The target is the addiction module antidote protein HigA from Leptospira.

Target sequence: MKKIKTVKNPHPGDVLKYDFLEPLSISAYRLSKELGVSESLISQIIHGKKSISPDTAIRLARYFNMSPDFWLNYQRAFDLEELTKTKKSEYRKIKPVRKELALSKN

Starting binder: SKKDIVIPAVILDGITYLGVILIRPGKLHRAVLVTEDGKFITLELDDEQAKAIVEEAAKLAKVTVLEKEN

Predicted structure:
Amino acid sequence: MKKIKTVKNPHPGDVLKYDFLEPLSISAYRLSKELGVSESLISQIIHGKKSISPDTAIRLARYFNMSPDFWLNYQRAFDLEELTKTKKSEYRKIKPVRKELALSKN
Amino acid sequence: SKKDIVIPAVILDGITYLGVILIRPGKLHRAVLVTEDGKFITLELDDEQAKAIVEEAAKLAKVTVLEKEN
């Protein structure tokens, strides 16, 4: 029996390009026209240069008849995973606040 | 029938299935799913696994079909 393979979560722009636009034969230009945004914005998103903003996420959800939260929640999860892998040591340098220091003096 | 089948999202009570399944001859299919605790999982599927997931998704929720433009 062949097991299902999990893979790294792709960038949200890769999902948009390879899982929505290409299979549906929708160009970045056409998508920009349908959403009422610039083609440059769509290009930057699908090439991983820009995050999907809340405004863009709502437009995508309306156009593709999806949950309005999908793109935002996916972008957030992707960013969290990437940052915790690439900047782990940087984040570990941040010390938690000490409760007795924050509240006890006055 | 003669159209590509794309399942961009499947929503169930208390969880959201986020299934984007592409039938790509000669390539593995990809499904992006949401677990009950809100985590995203991306699967690579062969043809038989993709068909099975599509069949299960159709039993659990409404399937939205997006038509390929020709």

All structures and binding effects here are model predictions, and experiments might show something different.

The first design, E44V, left predicted binding about the same. It swapped an acidic strand residue for a hydrophobic one, but neither version of the binder could be placed reliably on HigA, so there were no contacts to compare. The starting binder remained the current lead.

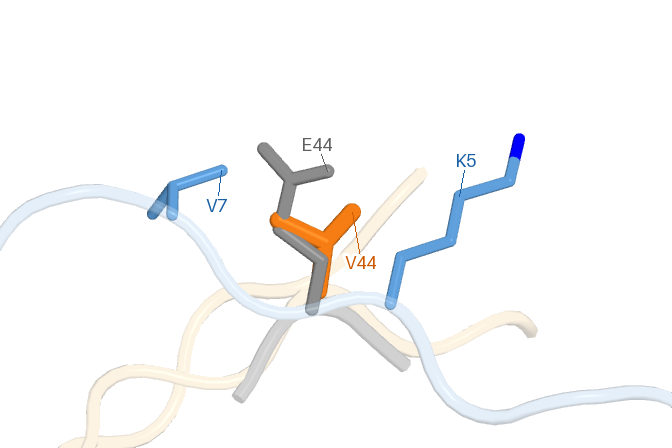
E44V with target K5 and V7, showing the old side chain in gray, the new one in orange and target residues in blue. Throughout, dashed lines are the polar contacts of just the one model drawn; some don't hold up in repeat predictions, and the text doesn't count them.

V20Y was predicted to bind far better and became the current lead. The binder now had a defined pose, with the new tyrosine reaching from its strand to target V15, F20 and F70, and both touching and hydrogen bonding to target D19. Tyrosine probably suited this spot because its ring could cover a hydrophobic patch while its hydroxyl met the acid beside it.

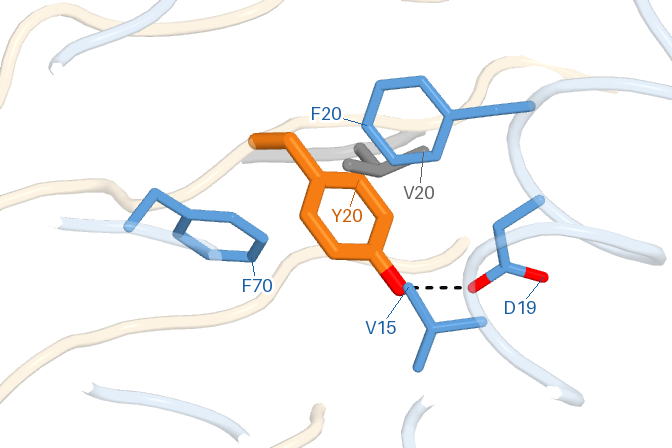
V20Y with target V15, D19, F20 and F70.

Adding D4V increased predicted affinity greatly. The aspartate, on the binder's first strand, had rested against target P23, whereas valine met target F20 and L24, a nonpolar surface likely to prefer an uncharged partner. The pose shifted too. Binder V6 moved from target F20 and L24 to M66, which binder P8 left, while binder K2 reached target P23 and binder L18 reached target F70. D4V+V20Y became the current lead.

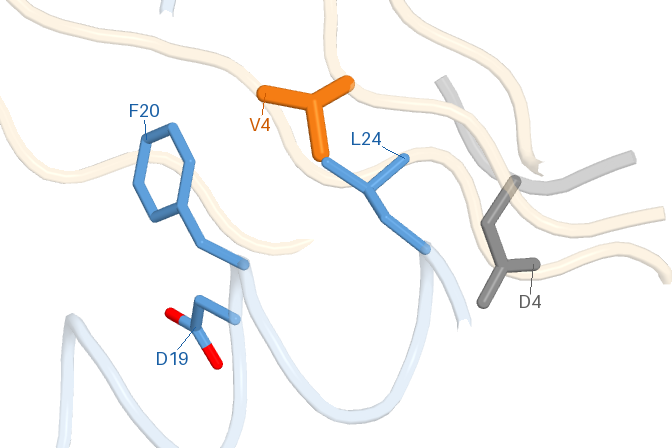
D4V with target D19, F20 and L24, the old binder overlaid on the new pose.

With E69G, the modelled interaction was essentially unchanged. This binder loop lost its salt bridge to target R30, and binder V4 lost touch with target L24. Neither contact seemed essential, and the substitution was not kept.

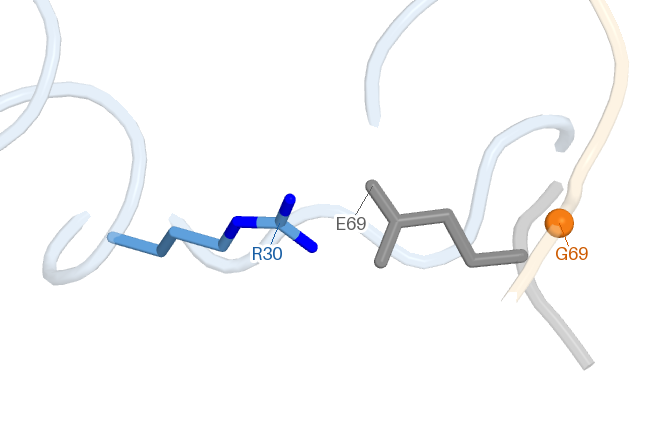
E69G with target R30.

F40E was expected to reduce affinity and was dropped. The phenylalanine, on a binder strand, had lain against target N9, Y74, A77, F78 and E81. Glutamate still touched N9, Y74 and A77 and hydrogen bonded to N9, but it brought a negative charge close to E81. That repulsion is a plausible cause, although binder T64 also lost contact with target N65.

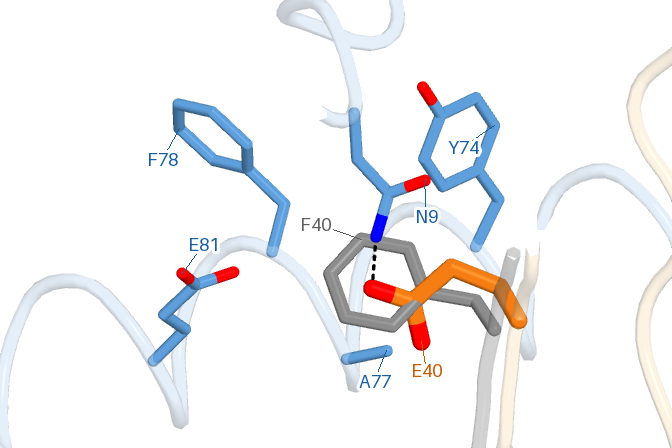
F40E with target N9, Y74, A77, F78 and E81.

G19V was predicted to bind worse, so glycine stayed. In its loop, the glycine had only grazed target M66 and F70. Valine settled against F70, and binder F40 gained contacts with target N9, F70 and N73. However, binder L18 lost target F70, and binder V32 lost both F70 and Y74. The added bulk may have displaced neighbors that were already well seated.

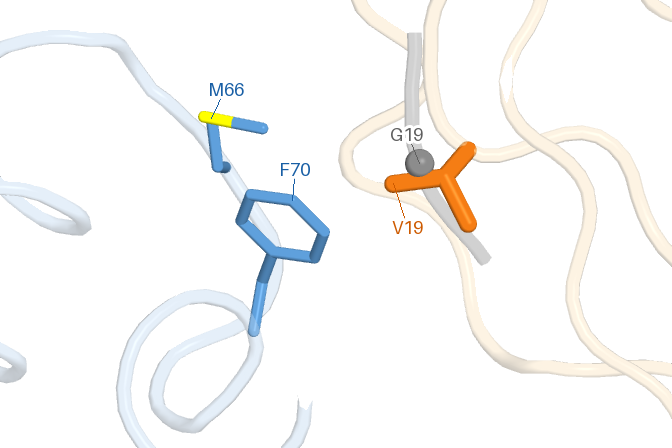
G19V with target M66 and F70.

E69F made no real difference to predicted affinity and was set aside. The loop's salt bridge to target R30 gave way to a glancing contact from the ring. Together with the glycine variant, this suggested that the charge pair contributed little, as is common for salt bridges exposed to water.

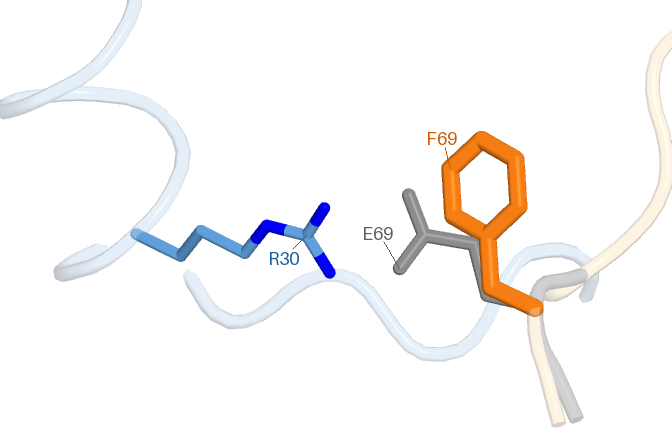
E69F with target R30.

With F40A, the modelled interaction got stronger, making D4V+V20Y+F40A the current lead. Alanine kept the contact with target Y74 and gave up those with A77, F78 and E81, while its backbone hydrogen bonded to target N9. Elsewhere, binder V4 stopped packing against target L24, and binder T42 against N9. A small, neutral side chain may have let the strand sit more comfortably. Since the ring was dispensable, charge looked the likelier problem with F40E.

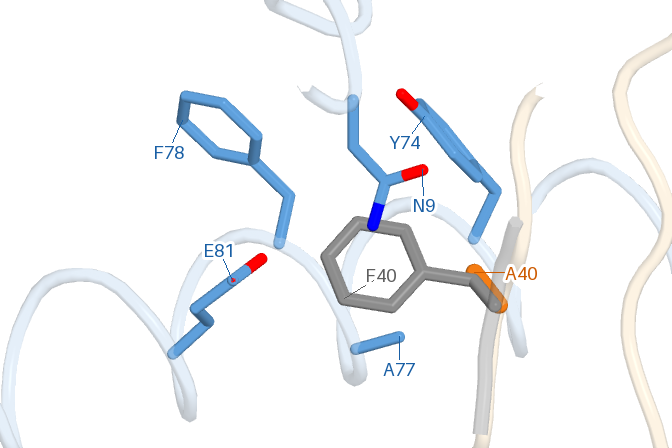
F40A with target N9, Y74, A77, F78 and E81.

L18A was predicted to bind about as well as the current lead and was not adopted. The strand leucine had leaned on target D69 and F70, while alanine only brushed S67 and F70. Binder T35 lost its backbone hydrogen bond to target N73, and binder V4 regained target L24. These changes may have been minor or may have cancelled out.

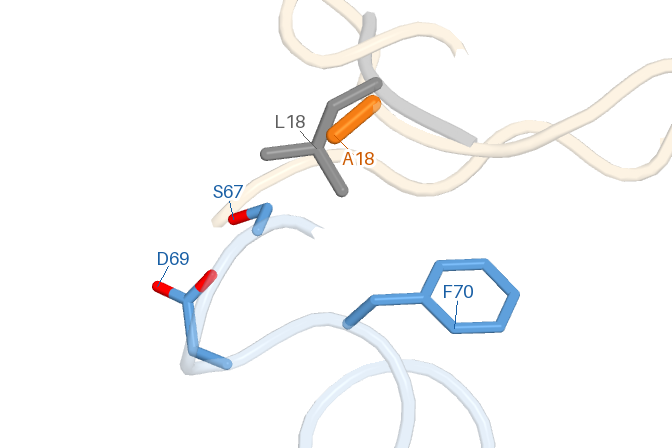
L18A with target S67, D69 and F70.

After I41R, predicted affinity held steady, and the current lead stood. Isoleucine had scarcely reached target N9 from its strand, and arginine formed a hydrogen bond to target T6. The cost of pulling a flexible, charged side chain away from water may have offset the new bond.

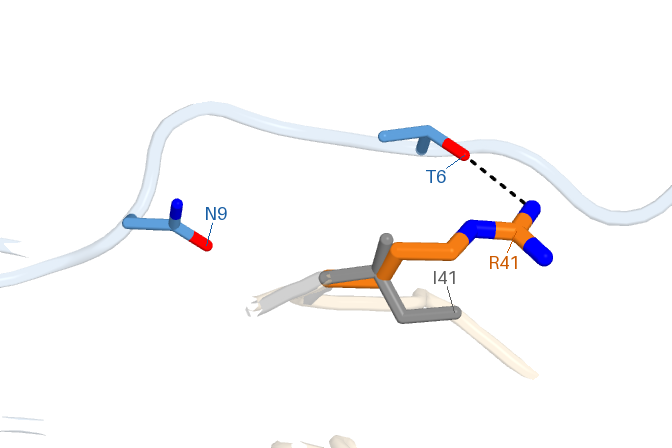
I41R with target T6 and N9.

R30K was expected to leave affinity much as it was, so arginine was retained. Both side chains formed a salt bridge from this binder strand to target D19, and lysine also packed against it. Either positive residue appeared adequate, even though binder E36 lost its backbone hydrogen bond to target R76.

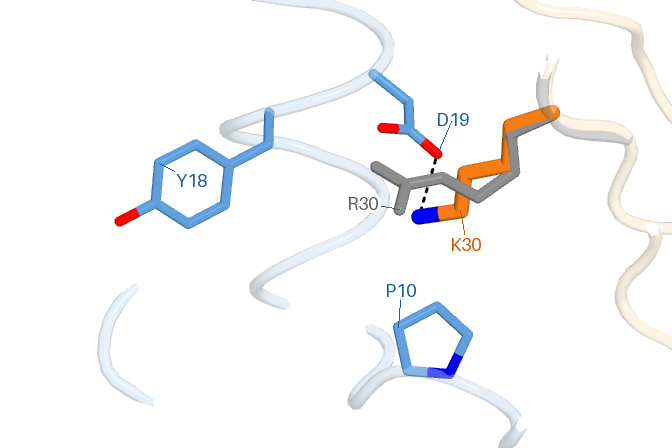
Binder R30K with target P10, Y18 and D19.

V34I left the modelled interaction about as strong as before and was not carried forward. The larger strand residue touched the same target residues, F70, N73 and Y74, so its extra carbon found no new partner. Binder L18 lost target D69, and binder T35 and E36 lost their backbone hydrogen bonds to target N73 and R76, at no evident cost.

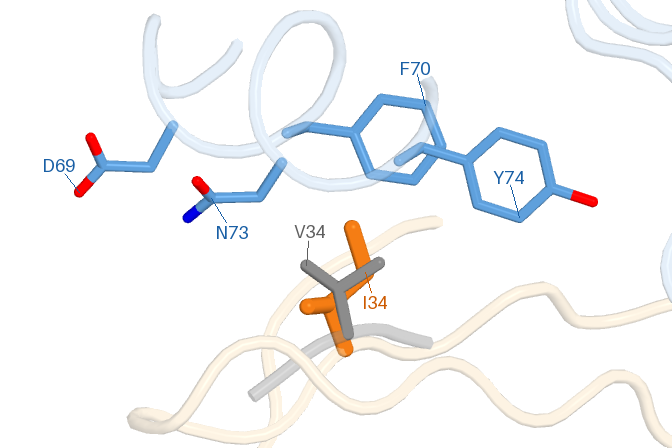
V34I with target D69, F70, N73 and Y74.

For L18I, predicted binding was similar, and leucine stayed. Both isomers rested on target D69 and F70. With alanine also tolerated, this position seemed fairly indifferent to the shape of its nonpolar side chain.

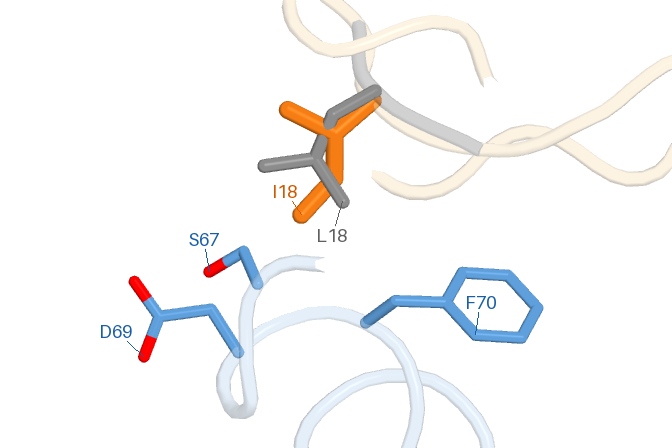
L18I with target S67, D69 and F70.

L66I had no appreciable effect on predicted affinity and was left out. From the binder's last strand, either residue covered target L24 and F64, and binder V4 regained L24 in the variant. This hydrophobic patch apparently accepted either branching pattern.

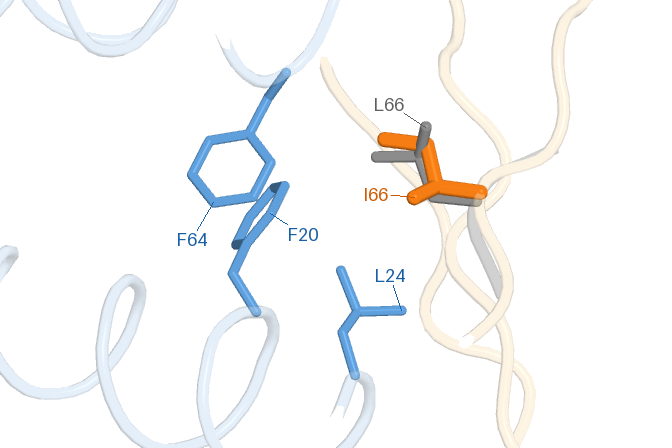
L66I with target F20, L24 and F64.

With T42M, predicted affinity decreased, so threonine was kept. On its strand, threonine had formed a backbone-to-backbone hydrogen bond with target V7, bonded to target N9 through both backbone and side chain, and nestled against V7 and P10. Methionine preserved the packing but none of those hydrogen bonds. Their loss probably outweighed the renewed contact between binder V4 and target L24.

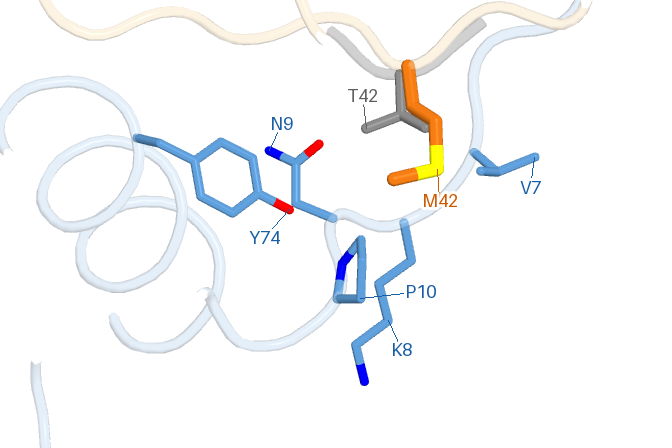
T42M with target V7, K8, N9, P10 and Y74.

K68Q was expected to neither enhance nor reduce affinity, and the current lead stayed in place. Glutamine maintained this binder loop's contact with target L24 and added packing and a hydrogen bond with target S25. A polar bond between loops may have offered little over bonding to water.

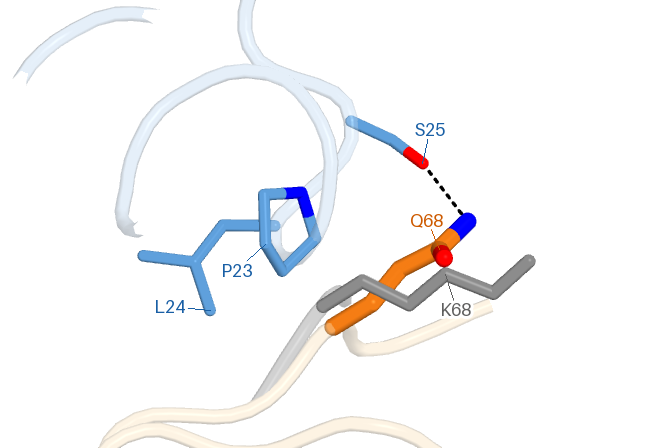
K68Q with target P23, L24 and S25.

The best design overall was D4V+V20Y+F40A, which had a confidently modelled interface and was predicted to bind far better than the starting binder.

Final sequence: SKKVIVIPAVILDGITYLGYILIRPGKLHRAVLVTEDGKAITLELDDEQAKAIVEEAAKLAKVTVLEKEN

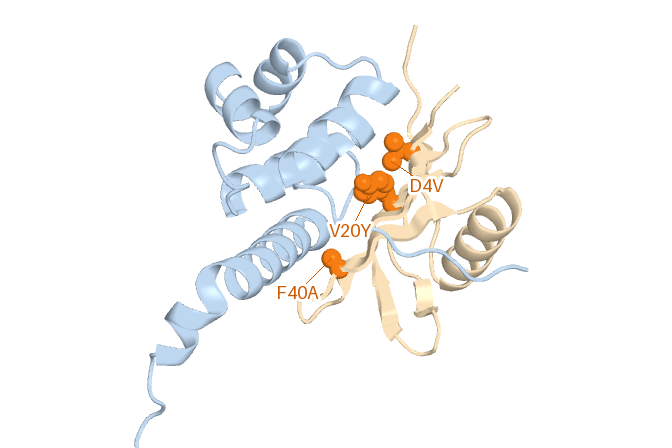
The final complex, with HigA in pale blue, the binder in pale orange and the side chains of D4V+V20Y+F40A as orange spheres.

The predictions favor a binder whose strands cover HigA's hydrophobic surface around F20 and F70. The largest gains came from tyrosine at binder position 20, combining ring packing with a hydrogen bond to target D19, and from nonpolar valine at position 4. Around them, aliphatic residues at binder positions 32 and 34 met target F70 and Y74, leucine or isoleucine at 66 met target L24 and F64, and a positive residue at 30 paired with target D19.

Along HigA's N-terminal stretch, the predictions favor backbone pairing from binder positions 42 and 44 to target V7 and K5, with threonine at 42 and a small, neutral residue at 40 bonding to target N9. Binder positions 18, 41, 68 and 69 tolerated the substitutions tried. The things to avoid are an acid at binder position 4 or 40, added bulk at glycine 19, and a replacement at 42 that sacrifices its hydrogen bonds.